Designing a minibinder against a THUMP domain-containing protein

The target was a THUMP domain-containing protein from Candidatus Bathyarchaeota archaeon RBG_16_57_9.

Target sequence: MIGLISCESELKRLIGDTGTVSSFVGGFEINVLDGELFPWEIVLEVLLALPHEVWVKRFEGSLVIKTKPPGF

Starting binder sequence: MSSSSASMKLRRKKSKGKDVIEVEIEFKNEDEKDSITLSIDLDKFSKFLKKLAKNIDDIFTKKLEEPIEVKSLEEAKEVAEKILEELSK

In silico complex, binder last:
Amino acid sequence: MIGLISCESELKRLIGDTGTVSSFVGGFEINVLDGELFPWEIVLEVLLALPHEVWVKRFEGSLVIKTKPPGF
Amino acid sequence: MSSSSASMKLRRKKSKGKDVIEVEIEFKNEDEKDSITLSIDLDKFSKFLKKLAKNIDDIFTKKLEEPIEVKSLEEAKEVAEKILEELSK
Repeated sequence: MIGLISCESELKRLIGDTGTVSSFVGGFEINVLDGELFPWEIVLEVLLALPHEVWVKRFEGSLVIKTKPPGF
Repeated sequence: MSSSSASMKLRRKKSKGKDVIEVEIEFKNEDEKDSITLSIDLDKFSKFLKKLAKNIDDIFTKKLEEPIEVKSLEEAKEVAEKILEELSK
């Protein structure tokens, strides 16, 4: 079972230099810098285990993953 | 210049013992909104995202007037069908 603080640390470790992780009250924002090397499957597995909505969007020519609690 | 957007909402789903995700692809154009929902293996969707991220400049280059912009609901459905084809590979 992963808590939010340990989830951010795990995400940063998994993502390394292929992206960035920012945490906010209620969620994460992950910018994908190197989409070829970015560990998509592992990251999505971690995020989808949370009780959060998971969104993938395009922002300024790259992909961004955002999560937020339901209803926000 | 009109604007439109596309986004993907992801949900975990179990189907016959597989980790499957449900992907809701939402398209917006001015006053219109449409969506397409599909189910796909996480590993296949991850491969699609690698392709999308790798080809993001090709898909959203200046060869198209607006990379994500669609002019009508018909064009939005065409884009969604193209995305579905890539996801099915």

All structures and outcomes described here came from a computational model, so they are plausible predictions that no measurement has verified.

The first variant changed arginine 11 to lysine and arginine 12 to serine in the binder's first strand. Both arginines grazed the target's Leu48, and Arg12 also brushed its Glu45 and Ala49. The pair was predicted to be neutral, and the starting design remained the reference, the best design so far. Both new residues still grazed Leu48, and the binder's Leu10 gained contact with the target's Leu44. In this design, such marginal contacts apparently tolerated change.

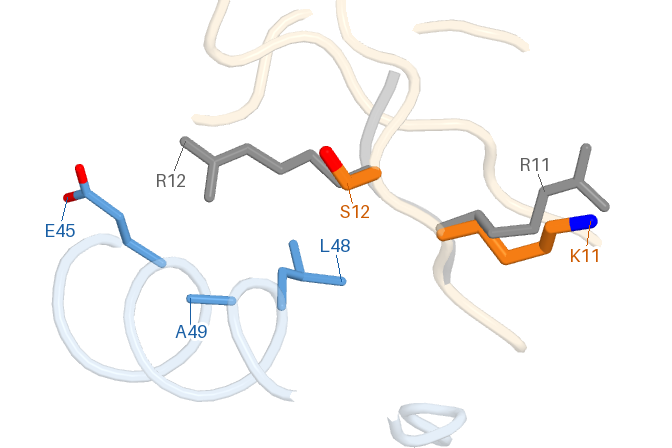
Arginine 11 to lysine and arginine 12 to serine near the target's Glu45, Leu48 and Ala49, with old side chains gray, new ones orange and target residues blue. These views use one predicted model apiece and draw its polar contacts as dashes; some don't hold up in repeat predictions, and the text doesn't count them.

Next, leucine 42 in the binder's first helix was changed to tyrosine. The leucine packed against Glu41, Leu44 and Glu45 on the target's helix. The mutation was predicted to be beneficial, and this variant became the reference. Tyr42 itself made no lasting target contact, and the binder shifted. Its Phe45 moved from the target's Leu44 to Leu48, its Leu49 picked up Glu41 and Leu44, and its Met8 and Leu10 stopped packing on Val56. The larger ring may have fitted the old site poorly, favoring a better overall placement.

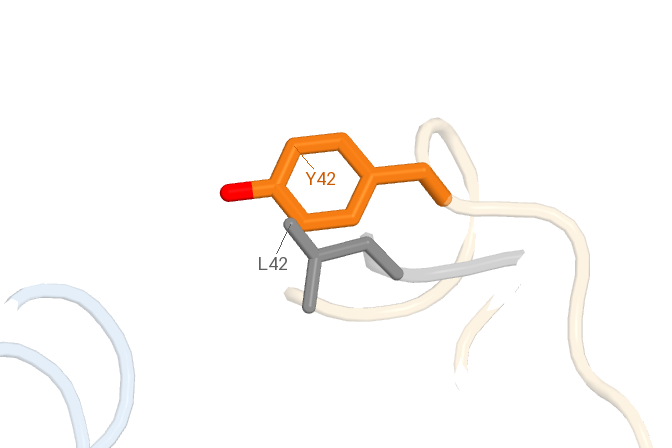
Leucine 42 to tyrosine, with the old binder laid onto the new pose and no target residue near enough to draw.

Alanine 6 to lysine was then paired with phenylalanine 60 to tyrosine. The binder's Ala6 lay just within reach of the target's Lys57 and Arg58, while Phe60 packed on its Val56 and Leu63. This combination was predicted to be strongly deleterious. The binder could no longer be placed with confidence, so the new contacts were unknown. A lysine near two positive residues or a hydroxyl against a hydrophobic patch could each have been responsible.

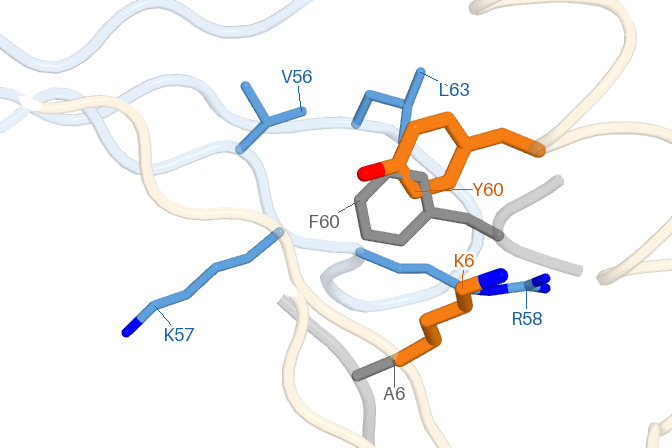
Alanine 6 to lysine and phenylalanine 60 to tyrosine, with the target's Val56, Lys57, Arg58 and Leu63.

Another variant changed lysine 9 to arginine. This lysine, in the binder's first strand, packed on the target's Glu53 and Trp55 and formed a salt bridge with Glu53. The predicted effect was neutral, so the lysine stayed. Arginine reproduced all these contacts, probably because it also offers a long chain ending in a positive charge.

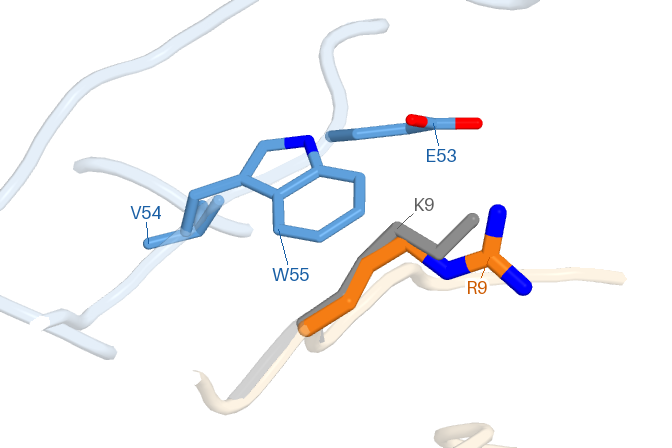
Lysine 9 to arginine beside the target's Glu53, Val54 and Trp55.

In the binder's first helix, lysine 50 to arginine was combined with aspartate 57 to glutamate. Lys50 rested on the target's Glu41, and Asp57 only skimmed its Leu63. Together the mutations were predicted to be beneficial, and both entered the reference. Arg50 kept the Glu41 contact and Glu57 now packed on Leu63, although the binder's Ser7 lost its packing on the target's Lys57. Both changes preserved charge while adding reach, which may have helped, but their contributions could not be separated.

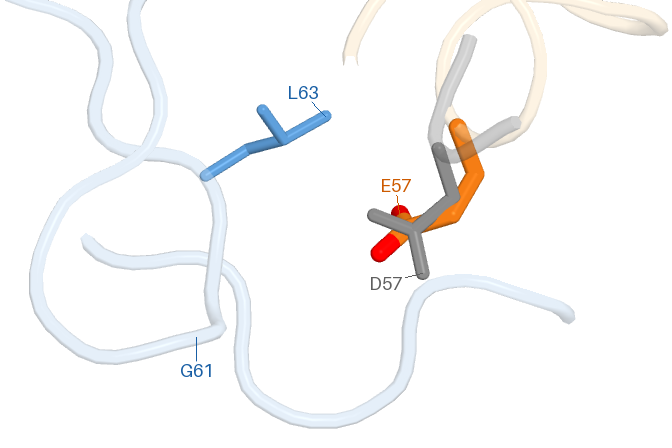
Aspartate 57 to glutamate near the target's Gly61 and Leu63.

The binder's arginine 12, then in light contact with the target's Leu48 and Ala49, was changed to tryptophan. The prediction was deleterious. Trp12 merely grazed Leu48, so the large ring brought no new packing, but the contacts did not otherwise explain the decline.

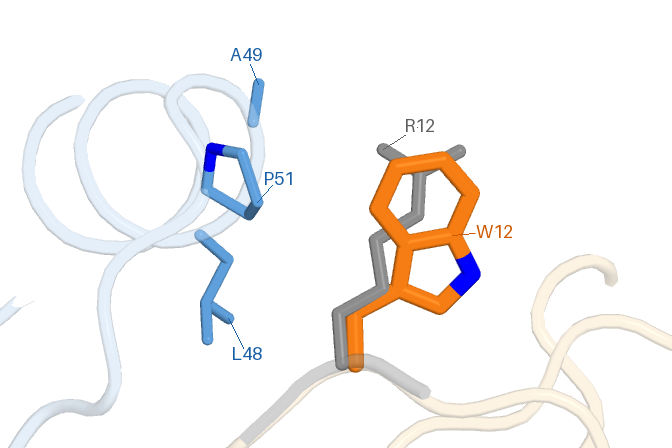
Arginine 12 to tryptophan near the target's Leu48, Ala49 and Pro51.

The following variant carried methionine 8 to leucine and leucine 49 to tyrosine. The binder's Met8 formed a backbone hydrogen bond with the target's Val56, and Leu49 packed on its Glu41, Leu44 and Glu45. The pair was predicted to be deleterious. Leu8 kept the backbone bond and added packing on Val56. Tyr49 hydrogen-bonded to Glu45 but lost Leu44, while the binder's Leu10 traded the target's Val54 for Leu44 as a packing partner. An aromatic ring may have suited position 49 less well than leucine, though either mutation could have carried the cost.

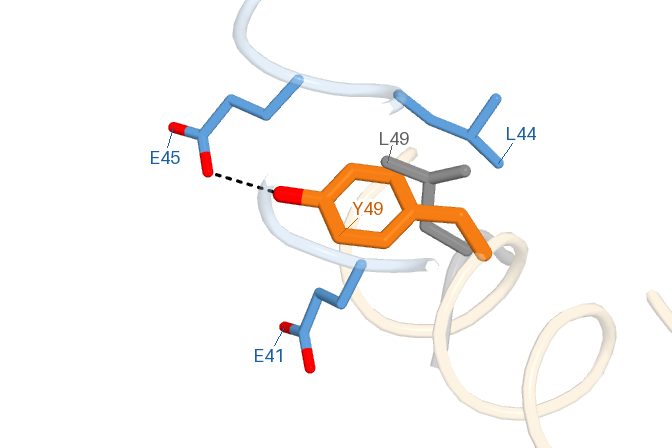
Leucine 49 to tyrosine against the target's Glu41, Leu44 and Glu45.

Serine 46 to lysine was tested with isoleucine 83 to valine. Ser46, in the binder's first helix, made only glancing contact with the target's Glu41, and Ile83, in the second helix, had no persistent target contact. The result was predicted to be beneficial, making this the new reference. Lys46 packed on the target's Glu45 and formed a salt bridge with it, while Val83 stayed off the interface. The binder's Glu57 also gained a salt bridge with the target's Arg58, and Leu10 stopped packing on Val54. Better charge pairing was a likely explanation, although the lysine was never tested alone.

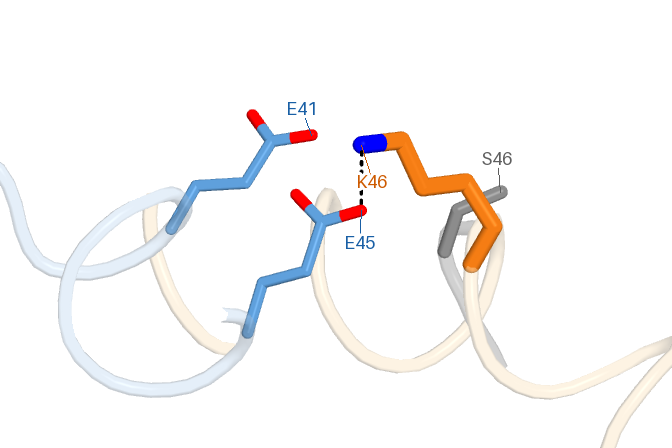
Serine 46 to lysine beside the target's Glu41 and Glu45.

Arginine 12 to isoleucine came next, together with alanine 53 to lysine. The binder's Arg12 brushed the target's Leu48 and Ala49, and its Ala53 sat against Trp40 and Glu41. A strongly deleterious effect was predicted. Lys53 only skimmed the target's Phe38 and Trp40, Ile12 grazed Leu48 and Pro51, and the binder's Leu10 moved from Leu48 to Leu44. A long side chain may not have fitted where alanine lay close to the target, but losing Arg12 might also have accounted for the result.

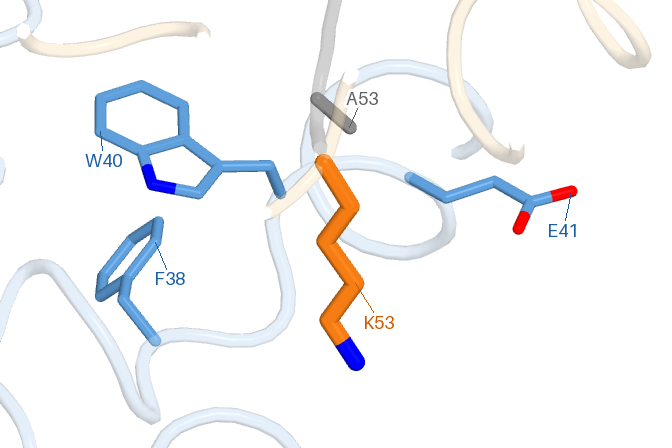
Alanine 53 to lysine near the target's Phe38, Trp40 and Glu41.

A further variant changed phenylalanine 45 to valine and glutamate 65 to proline, both in the binder's first helix. Phe45 packed on the target's Leu48, and Glu65 packed on its Arg58 and formed a salt bridge there. These mutations were predicted to be deleterious. Neither replacement held a target contact, and the binder's Glu57 and Thr61 also lost their bonds to Arg58. Its Ile21 and Leu49 moved onto Leu48 and its Phe60 gained a backbone hydrogen bond to Arg58, apparently without compensating. Valine was probably too short, and proline both removed a charge and may have disturbed the helix.

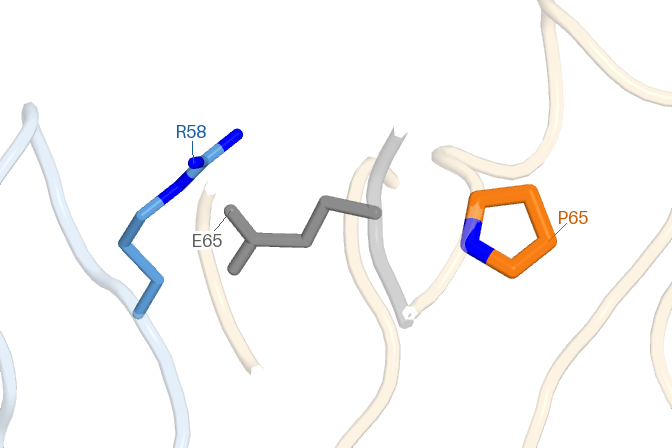
Glutamate 65 to proline beside the target's Arg58.

In the binder's first strand, serine 7 to leucine was paired with leucine 10 to isoleucine. Ser7 lightly touched the target's Val56 and Lys57, while Leu10 packed on Leu48 and made a backbone hydrogen bond with Val54. The variant was predicted to be neutral and was not kept. Ile10 preserved both interactions, and Leu7 packed on the target's Trp55 and Lys57, but the binder's Lys9 lost its packing and salt bridge with Glu53. The gain and loss may have cancelled.

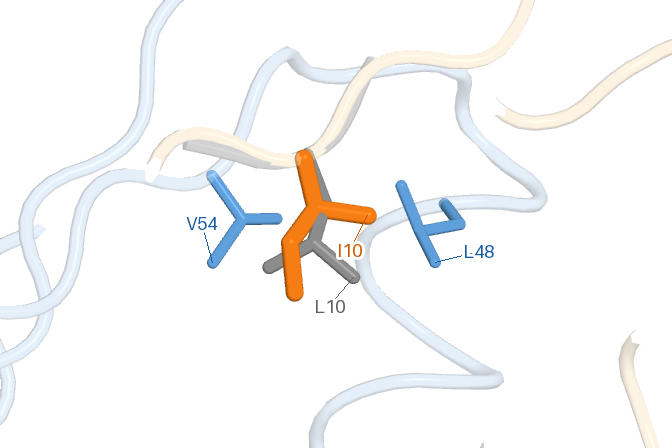
Leucine 10 to isoleucine with the target's Leu48 and Val54.

The binder's arginine 12, still at the fringe of the target's Leu48 and Ala49, was next changed to lysine. Although the charge was conserved, the mutation was predicted to be strongly deleterious. Lys12 grazed Leu48. Elsewhere, the binder's Lys46 and Arg50 stopped packing on the target's Glu45 and Glu41, while its Ser7 and Glu57 gained packing on Lys57 and Leu63. Local contacts did not explain so large an effect. Since serine had been tolerated before the binder shifted, the importance of Arg12 may have depended on the pose.

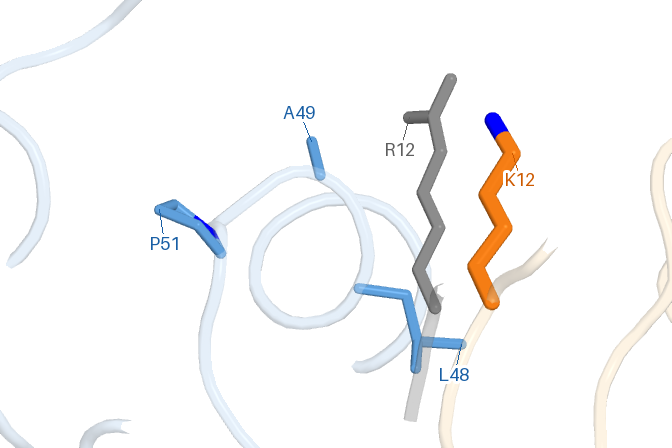
Arginine 12 to lysine near the target's Leu48, Ala49 and Pro51.

Aspartate 43, a residue of the binder's first helix with no regular target contact, was changed to serine. The prediction was neutral, leaving the reference unchanged. Ser43 likewise stayed clear of the target, which probably explained the indifference.

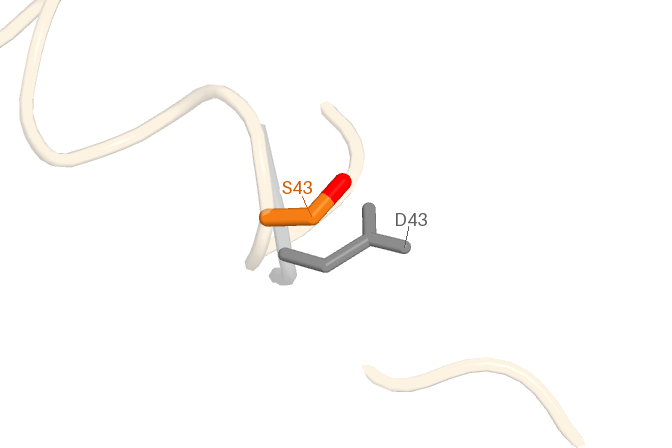
Aspartate 43 to serine, with no target residue close enough to draw.

Arginine 12 to leucine was then combined with leucine 49 to tryptophan. The binder's Arg12 skirted the target's Leu48 and Ala49, and its Leu49 lay on Glu41, Leu44 and Glu45. The pair was predicted to be strongly deleterious. Leu12 packed on Leu48, while Trp49 packed on Trp40, Glu41 and Leu44 and hydrogen-bonded to the Trp40 backbone. However, the binder's Leu10 slid from Leu48 to Leu44, its Lys46 stopped packing on Glu45, and its Ala53 left Glu41. The bulky ring may have displaced its neighbors, although the loss of Arg12 was again a possible cause.

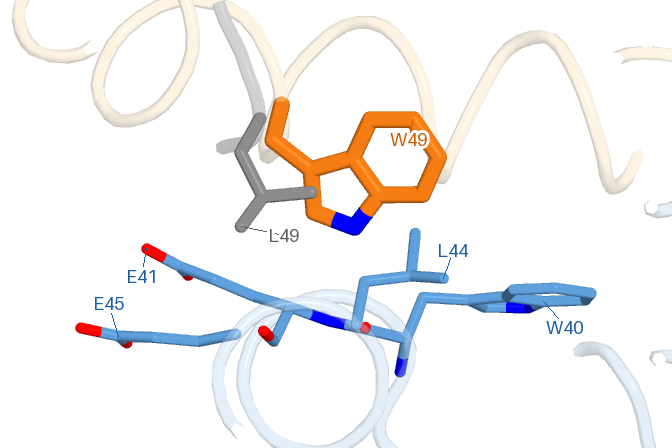
Leucine 49 to tryptophan among the target's Trp40, Glu41, Leu44 and Glu45.

Lysine 9 to arginine returned, this time with glutamate 57 to alanine. The binder's Lys9 packed on the target's Glu53 and Trp55 and paired with the charge of Glu53, while Glu57 formed a salt bridge with Arg58. The predicted effect was strongly deleterious. Arg9 retained only Trp55, and Ala57 had no stable contact. The binder's Lys46 also lost its packing on the target's Glu45, though Met8 regained Val56. Because Arg9 alone had been neutral, suspicion fell on the loss of Glu57, but that comparison came from an earlier reference.

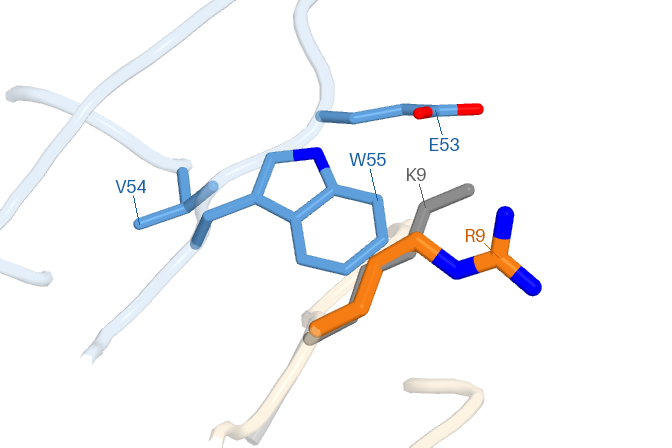
Lysine 9 to arginine with the target's Glu53, Val54 and Trp55.

Lysine 9 to leucine was tested alongside glutamate 65 to tyrosine. The binder's Lys9 rested on the target's Glu53 and Trp55, and Glu65 on its Arg58, each making a salt bridge. This variant was predicted to be deleterious. Both replacements kept the packing, Tyr65 hydrogen-bonded to the Arg58 backbone, and the binder's Phe60 gained contact with the target's Lys57. Both salt bridges were gone, however, suggesting that packing did not make up for the lost charges.

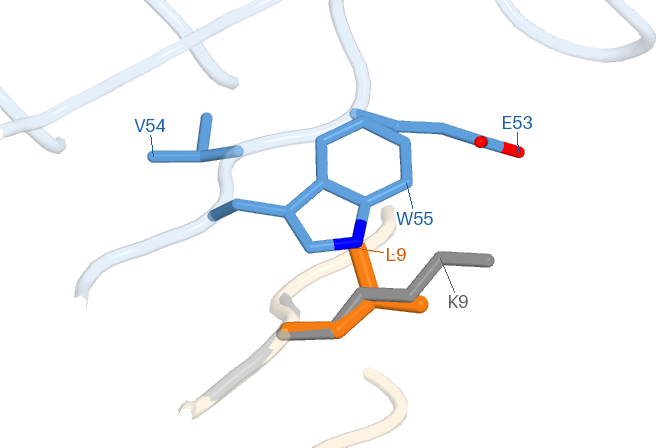
Lysine 9 to leucine beside the target's Glu53, Val54 and Trp55.

The best design overall carried leucine 42 to tyrosine, serine 46 to lysine, lysine 50 to arginine, aspartate 57 to glutamate and isoleucine 83 to valine. It was predicted to be far better than the start, with a confidently modelled interface.

Final binder sequence: MSSSSASMKLRRKKSKGKDVIEVEIEFKNEDEKDSITLSIDYDKFKKFLRKLAKNIEDIFTKKLEEPIEVKSLEEAKEVAEKVLEELSK

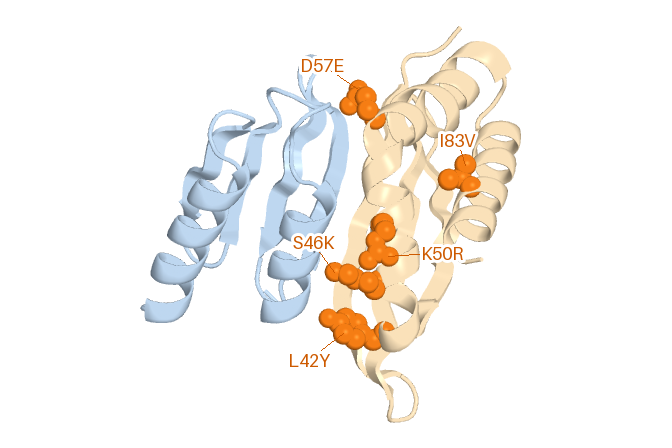
The whole final complex, with the target pale blue, the binder pale orange and side chains that differ from the start as orange spheres.

For this target, the predictions favored a binder strand that paired, through the backbones of Met8 and Leu10, with the target's Val56 and Val54. They also favored hydrophobic side chains on the target's nonpolar surface: the binder's Leu10 and Phe45 on Leu48, Leu49 on Leu44, a small Ala53 and Ile56 on Trp40, and Phe60 on Val56 and Leu63. The preferred charges complemented the target's, with the binder's Lys46 and Arg50 facing Glu45 and Glu41, its Lys9 and Arg11 facing Glu53, and its Glu57 and Glu65, aided by Thr61, surrounding Arg58. Tyr42 and Arg12 were worth keeping despite having little or no direct contact.

The predictions disfavored replacing Arg12 in the shifted pose. More tentatively, since these mutations came in pairs, they argued against aromatic residues at binder position 49, lysine at 6 or 53, valine at 45, tyrosine at 60, and removing either glutamate that faced the target's Arg58.